Q: The target is the bacterial tRNA threonylcarbamoyladenosine biosynthesis protein TsaE.

Target sequence: MTWSLVSKSVEETVSVGKKLGTLLQGGDFVALQGELGAGKTQLAKGIAEGLGVDPSIPVTSPTYTLLNVYSGRLPFYHFDLYRLHGGQDLLDLGFDEYFHGDGICLVEWAERLQEMLPDDYLLITMSHVGDDCRSLSFTSSGSRGEQLIRLLMDDDNEKMF

Starting minibinder: MTPREEYWRRRRLVGVQRYLARLNRAVREGDGQDAEDALIHALYLIRESLSRGQDPDASAAAIRRIEEILAQ

Predicted starting complex, target first:
């Protein structure tokens, strides 16, 4: 299943993330794609807010930390896999344990996982579509990913009314 | 300590040594990107050990080894 929306501002991108964060459940895996500056960290800030992460804790890019951990109503694990060279790095760093655990995983550069991707996940692809506008494309793998998209679609329709 | 916690404790110690060896090789070969990646992976594992209150002597030795590699 694929669904898309256009965010017209940083605030709208954060708002989408916040709604998603309120819907996420333990074990949910969210793959996040997009070029530098596509708004990935702003979406992550929204998700953290929707999970109830302490607003005094800055949500930052995990490009150099590899994994940033936040505490909300569920553990929130924000990964960047860009620097991983293959599946042995995943095993050596112990990341596979998080992917099969009871927390929330938000994973940048998840394509590095290949066959190690979970069977059930939500993919978010962000792209720059002019000025302050960003395209957010939601693609499901498995039933949980599909359920999340349908819940986001229902919320978006309520805002239009 | 649970068997799962002990398993991961030992895995982190092994992983640090693997990434230190990779770091040393990358520095000697002039592969700046691979050196940076190996360093970041080693530091991540060291932080995971320290955040759990585990293996402080091994972590200190690993940090000293990093300093030696980068000084060559």
């Amino acid at each position: 299943m694929t669904w898309s929306l256009v965010s017209k501002s940083v605030e709208e991108t954060v708002s989408v993330g916040k709604k998603l964060g309120t819907l996420l459940q333990g074990g949910d895996f969210v793959a996040l794609q997009g070029e530098l500056g596509a708004g990935k960290t702003q979406l992550a800030k929204g998700i953290a807010e929707g999970l109830g992460v302490d607003p005094s804790i800055p949500v930052t890019s995990p490009t150099y930390t590899l994994l940033n951990v936040y505490s909300g109503r569920l553990p929130f694990y924000h990964f960047d896999l860009y620097r991983l060279h293959g599946g042995q790095d995943l095993l050596d760093l112990g990341f596979d344990e998080y992917f099969h655990g009871d927390g929330i995983c938000l994973v940048e550069w998840a394509e590095r996982l290949q066959e190690m991707l979970p069977d059930d996940y939500l993919l978010i692809t962000m792209s720059h579509v002019g000025d302050d506008c960003r395209s957010l494309s939601f693609t499901s793998s498995g039933s949980r990913g599909e359920q999340l998209i349908r819940l986001l679609m229902d919320d978006d329709n309520e805002k239009m009314f | 300590m649970t068997p799962r916690e002990e398993y991961w404790r030992r895995r982190r110690l092994v992983g640090v040594q693997r990434y230190l060896a990779r770091l040393n090789r990358a520095v000697r070969e002039g592969d700046g990107q691979d050196a940076e990646d190996a360093l970041i992976h080693a530091l991540y594992l060291i932080r995971e050990s320290l955040s759990r209150g585990q293996d402080p002597d091994a972590s200190a030795a690993a940090i000293r080894r990093i300093e030696e590699i980068l000084a060559q």

A: All the structures and binding effects discussed here are predicted by computation, not measured.

Q: What happens with the binder edits Arg18Met and Arg22Leu together? On helix 1, Arg18 forms a salt bridge with target Asp92, while Arg22 pairs with target Asp89 and both touches and hydrogen-bonds to His85.

A: Predicted binding is far weaker, and no reliable pose emerges. Removing two positive charges beside an acidic surface may be the cause, though neither edit can be blamed alone. The starting design remains the template.

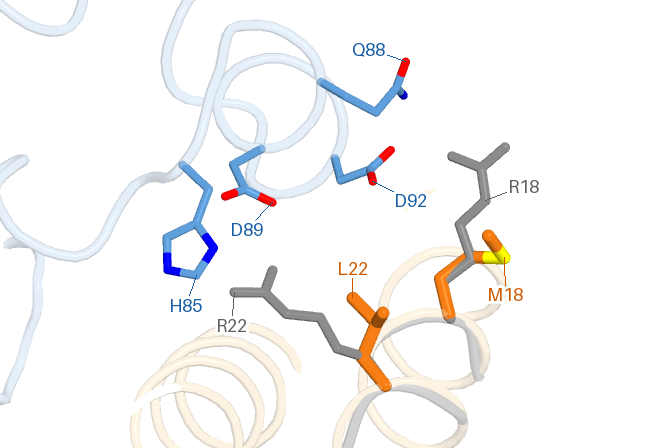
Arg18Met and Arg22Leu are overlaid on the earlier pose, with old side chains gray, new ones orange, and target His85, Asp89 and Asp92 blue. Dashes in these pictures mark polar contacts in a single prediction; the description keeps to bonds found in a majority of the models.

Q: What about Arg22Lys alone, at that contact with target His85 and Asp89?

A: The mutant ranks about the same, so the template stays. Lysine keeps the Asp89 salt bridge but loses the His85 contacts, which suggests they add little.

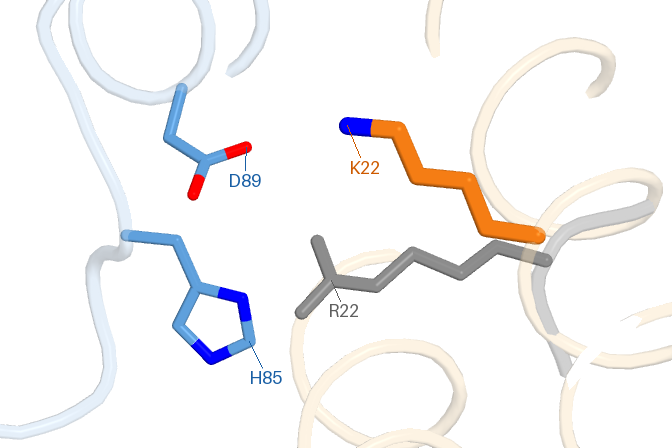
Arg22Lys is shown with target His85 and Asp89.

Q: On helix 2, Ile40 rests against target Tyr64, Leu66 and Arg83. How does Ile40Val fare?

A: Predicted binding hardly changes, and isoleucine stays. Valine reaches the same residues, so the extra carbon seems dispensable.

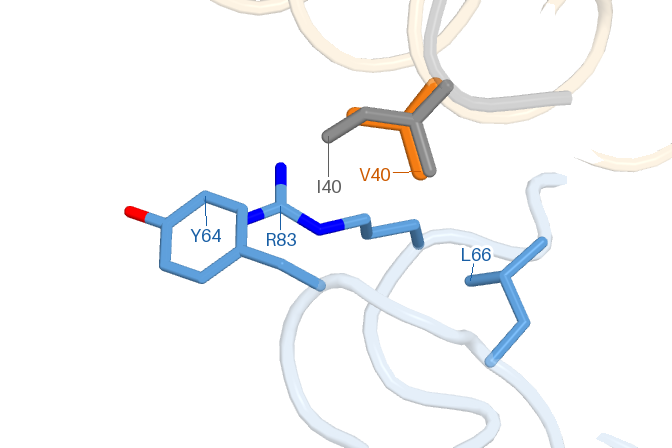
Ile40Val appears beside target Tyr64, Leu66 and Arg83.

Q: Trp8, on helix 1, lies against target Gly94 and Glu97 and hydrogen-bonds to the latter. What does Trp8Tyr do?

A: The modelled interaction gets stronger, and this mutant becomes the template. Tyrosine contacts target Asp96 and Glu97, with a hydrogen bond to Asp96. Binder Arg11 and Arg12 gain salt bridges to Asp96 and Glu97 respectively, and binder Arg4 bonds to the Glu97 backbone. Binder Arg22 and Asp37 lose their packing against target His85 and Arg83. The smaller ring may let the helix's arginines settle closer to the acidic patch.

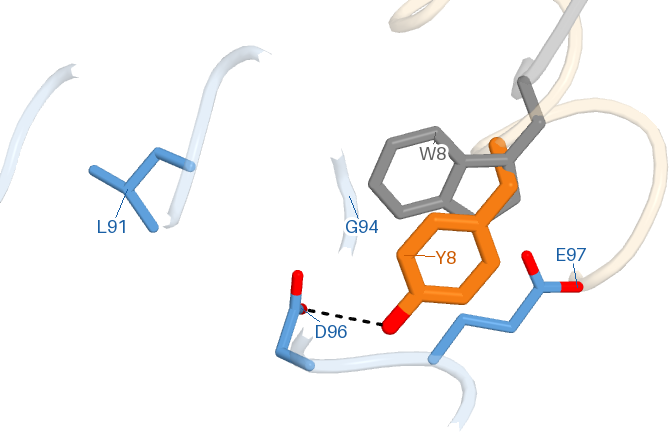
Trp8Tyr is shown among target Leu91, Gly94, Asp96 and Glu97.

Q: And Arg18Glu, which reverses the charge paired with target Asp92?

A: It ranks far lower and is set aside. Its placement on the target is uncertain, but repulsion between the glutamate and Asp92 is a plausible cause.

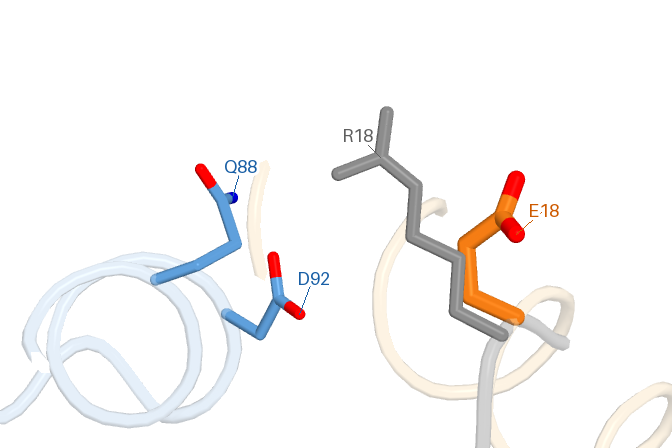
Arg18Glu appears with target Gln88 and Asp92.

Q: Binder Tyr8 now touches target Asp96 and Glu97. What comes of Tyr8Glu?

A: Predicted binding is much weaker, with no dependable pose, so tyrosine stays. The edit removes a ring and brings a negative charge toward acidic side chains, and either change could hurt.

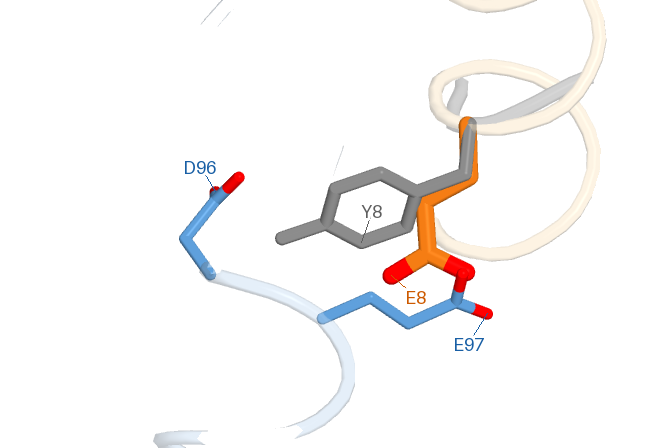
Tyr8Glu is laid onto the earlier pose beside target Asp96 and Glu97.

Q: Glu48, on helix 2, hydrogen-bonds to target Tyr98. How about Glu48Lys?

A: The ranking is essentially unchanged, and so the template stands. Lysine also bonds to Tyr98, whose hydroxyl can donate or accept, which may explain why either charge fits. Elsewhere, binder Arg12 loses its salt bridge to target Glu97, and binder Arg47 its bond to the backbone of target Leu67.

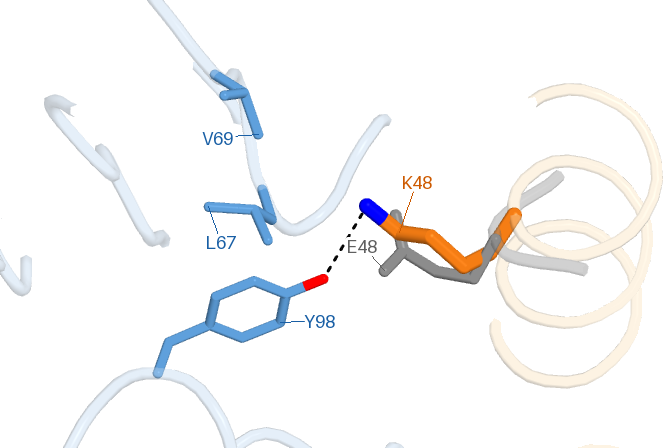
Glu48Lys is shown with target Leu67, Val69 and Tyr98.

Q: In the template, helix 1's Arg12 pairs with target Glu97. What follows from Arg12Tyr?

A: The modelled interaction gets far weaker, and the edit is dropped. No trustworthy pose remains. The salt bridge alone doesn't explain this, since the previous mutant loses it at no evident cost. Overall charge or the ring's bulk may matter.

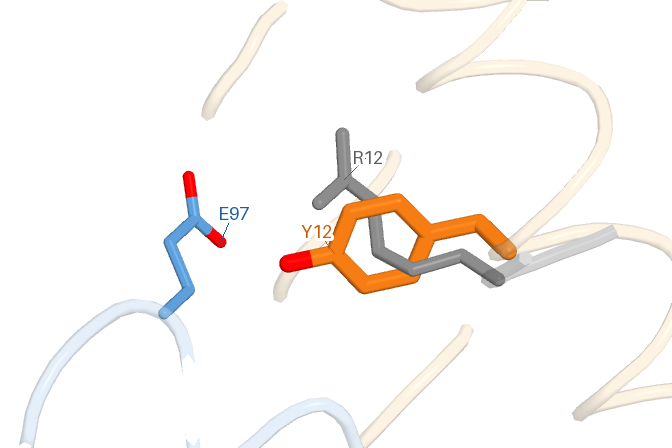
Arg12Tyr is superimposed on the earlier pose near target Glu97.

Q: What about Gly15Ala with Tyr44Phe? Gly15, on helix 1, only grazes target Asp92, while Tyr44, on helix 2, sits against target Leu66, Leu67, Leu93 and Phe95.

A: This mutant ranks higher, and both edits enter the template. Alanine rests against Asp92, and phenylalanine keeps the tyrosine's partners. Alanine may steady the helix and fill a gap, while shedding a hydroxyl may suit the nonpolar patch. Their contributions can't be separated.

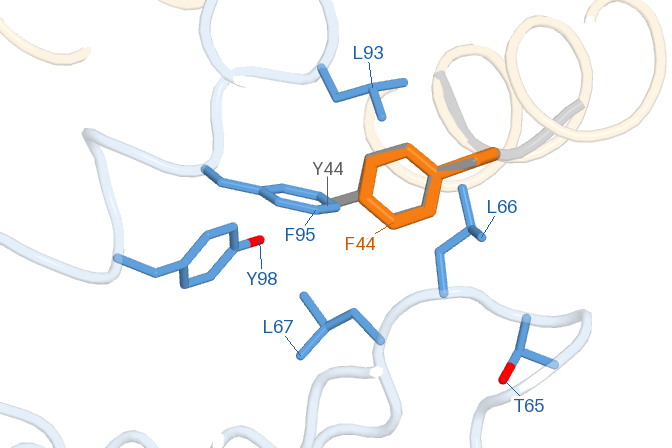
Tyr44Phe appears among target Leu66, Leu67, Leu93 and Phe95.

Q: Asp34, on helix 2, has no consistent contact with the target. What does Asp34Glu change?

A: Predicted binding stays level, and the edit isn't kept. The longer side chain reaches target His85 with a hydrogen bond, perhaps worth little more than the bonds to water it replaces.

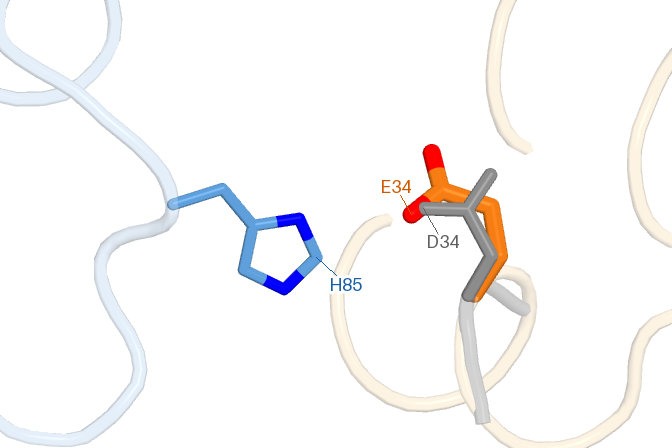
Asp34Glu is shown next to target His85.

Q: His41, on the same helix, touches target Leu93 and hydrogen-bonds to the backbone of target Arg83. How does His41Phe do?

A: Predicted binding is stronger, making this the new template. Phenylalanine nestles against target Leu66, Arg83, Leu84 and Leu93. That broader, mostly nonpolar contact probably outweighs losing both the backbone bond and a hydrogen bond from binder Asp37 to target His85.

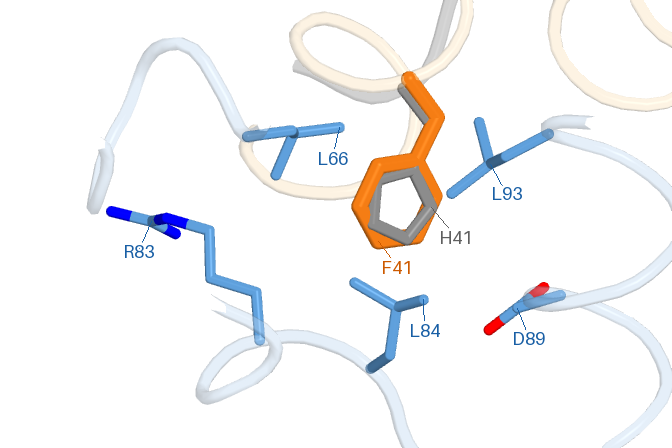
His41Phe is shown among target Leu66, Arg83, Leu84 and Leu93.

Q: And Tyr19Leu? This helix 1 tyrosine hydrogen-bonds to target Asp89 and leans on Asp92.

A: It ranks about even with the template, which keeps tyrosine. Leucine loses the hydrogen bond and only brushes Asp92, so those contacts appear to contribute little.

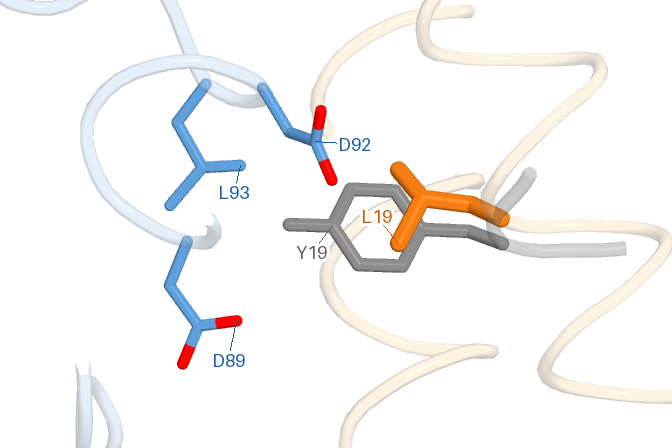
Tyr19Leu appears with target Asp89, Asp92 and Leu93.

Q: Arg47, on helix 2, hydrogen-bonds to the target backbone at Thr65 and Leu67. What happens with Arg47Lys?

A: The modelled interaction is about as strong as before, and arginine stays. Lysine finds no lasting contact, suggesting that these backbone bonds are optional.

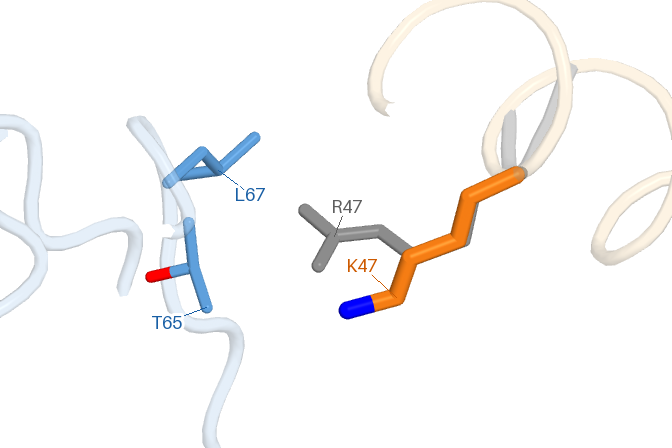
Arg47Lys is shown beside target Thr65 and Leu67.

Q: Binder Arg18 and Asp37 form salt bridges with target Asp92 and Arg83 respectively. What about Arg18Lys plus Asp37His?

A: The ranking barely moves, and neither edit is carried forward. Lysine lies against Asp92 and keeps that bridge. Histidine only skims target Arg83 and His85, and binder Ile40 and Phe41 lose their packing against Arg83. The Arg83 contacts may be expendable, although the edits could offset each other.

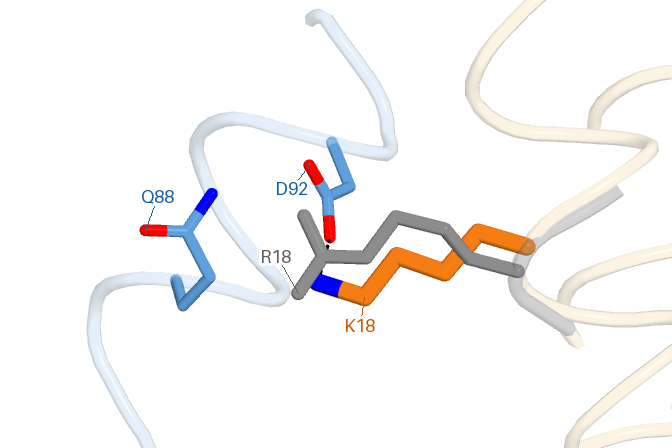
Arg18Lys appears near target Gln88 and Asp92.

Q: Leu45, on helix 2, sits against target Leu93. What is the effect of Leu45Glu?

A: Predicted binding is far weaker, so leucine stays. Glutamate still touches Leu93, while binder Tyr19 loses its hydrogen bond to target Asp89. The likely cost is placing a negative charge against a nonpolar side chain in an already acidic region.

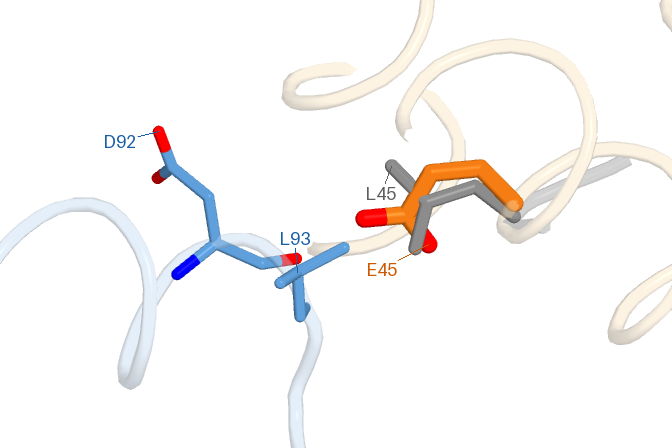
Leu45Glu is shown with target Asp92 and Leu93.

Q: And Leu45Ser, at the same contact with target Leu93?

A: The mutant ranks lower, though less drastically, and is also set aside. Serine scarcely reaches Leu93, and binder Tyr19 again loses its bond. Since Tyr19Leu gives up that bond without a clear penalty, lost nonpolar packing is the likelier reason.

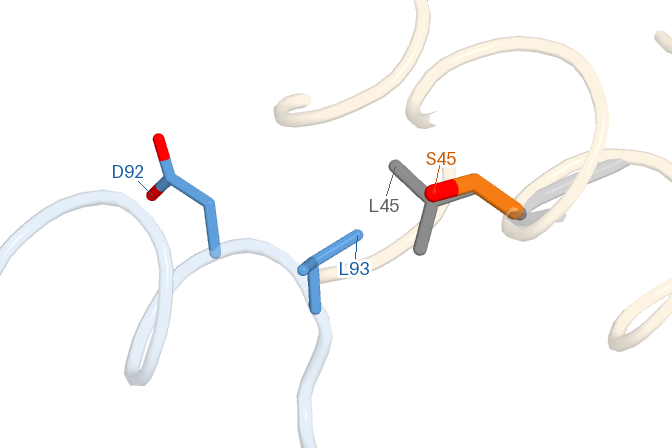
Leu45Ser appears beside target Asp92 and Leu93.

Q: What does Arg18Gln do, putting a neutral side chain in place of the one paired with target Asp92?

A: Predicted binding is much the same, and the template stands. Glutamine hardly contacts Asp92, and binder Ile40 loses its packing against target Tyr64. The salt bridge therefore seems unnecessary in this template, which points to the added negative charge as the trouble with Arg18Glu.

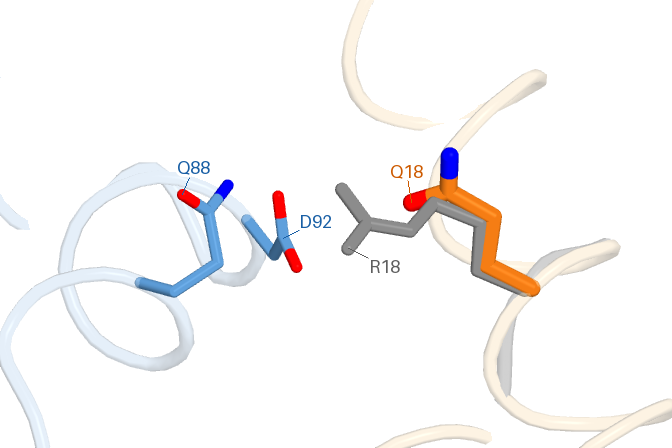
Arg18Gln is shown with target Gln88 and Asp92.

Q: Arg4, early in helix 1, hydrogen-bonds to the backbone of target Glu97. How does Arg4Asn fare?

A: It ranks roughly level and isn't adopted. Asparagine makes no stable target contact, so that bond appears to matter little.

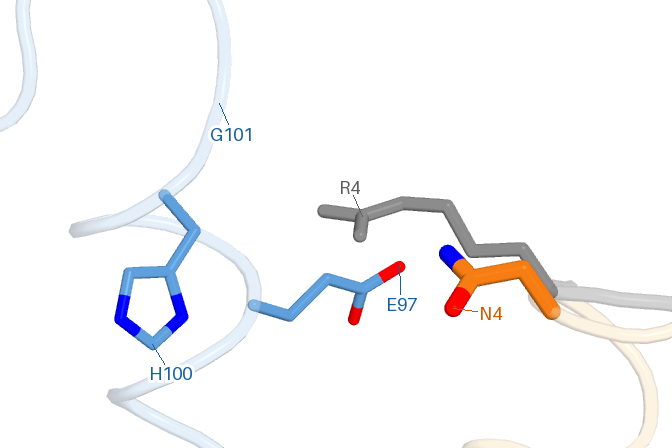
Arg4Asn appears with target Glu97, His100 and Gly101.

Q: Where does that leave the template?

A: The best design overall carries Trp8Tyr, Gly15Ala, His41Phe and Tyr44Phe. It ranks far higher than the start, and its interface is predicted with confidence.

Final sequence: MTPREEYYRRRRLVAVQRYLARLNRAVREGDGQDAEDALIFALFLIRESLSRGQDPDASAAAIRRIEEILAQ

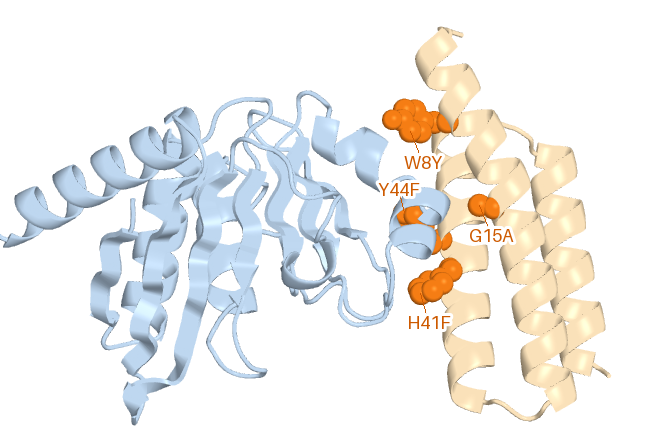
The whole final complex is shown with the target pale blue, the binder pale orange, and side chains that differ from the start as orange spheres.

Q: What does this target want from a binder?

A: The predictions favor nonpolar side chains on helix 2 against the target patch of Leu66, Leu67, Leu84, Leu93 and Phe95. That means phenylalanine at binder position 41 and leucine at 45, with isoleucine or valine at 40. Phenylalanine at 44 and alanine at 15 on helix 1 are supported only as a pair.

They also favor a positively charged helix 1 along the target's acidic Asp89, Asp92, Asp96 and Glu97. On the binder, that means tyrosine at 8, arginine at 12, and arginine or lysine at 22, while 18 accepts arginine, lysine or glutamine. Binder Arg11 pairs with target Asp96, though no edit tests it.

They disfavor glutamate at binder positions 8, 18 and 45, serine at 45, tyrosine at 12, and nonpolar replacements at 18 and 22 together. Individual polar contacts at 4, 19, 34, 47 and 48 can change with little predicted effect, so nonpolar fit and compatible charge appear to count for more than an extra hydrogen bond.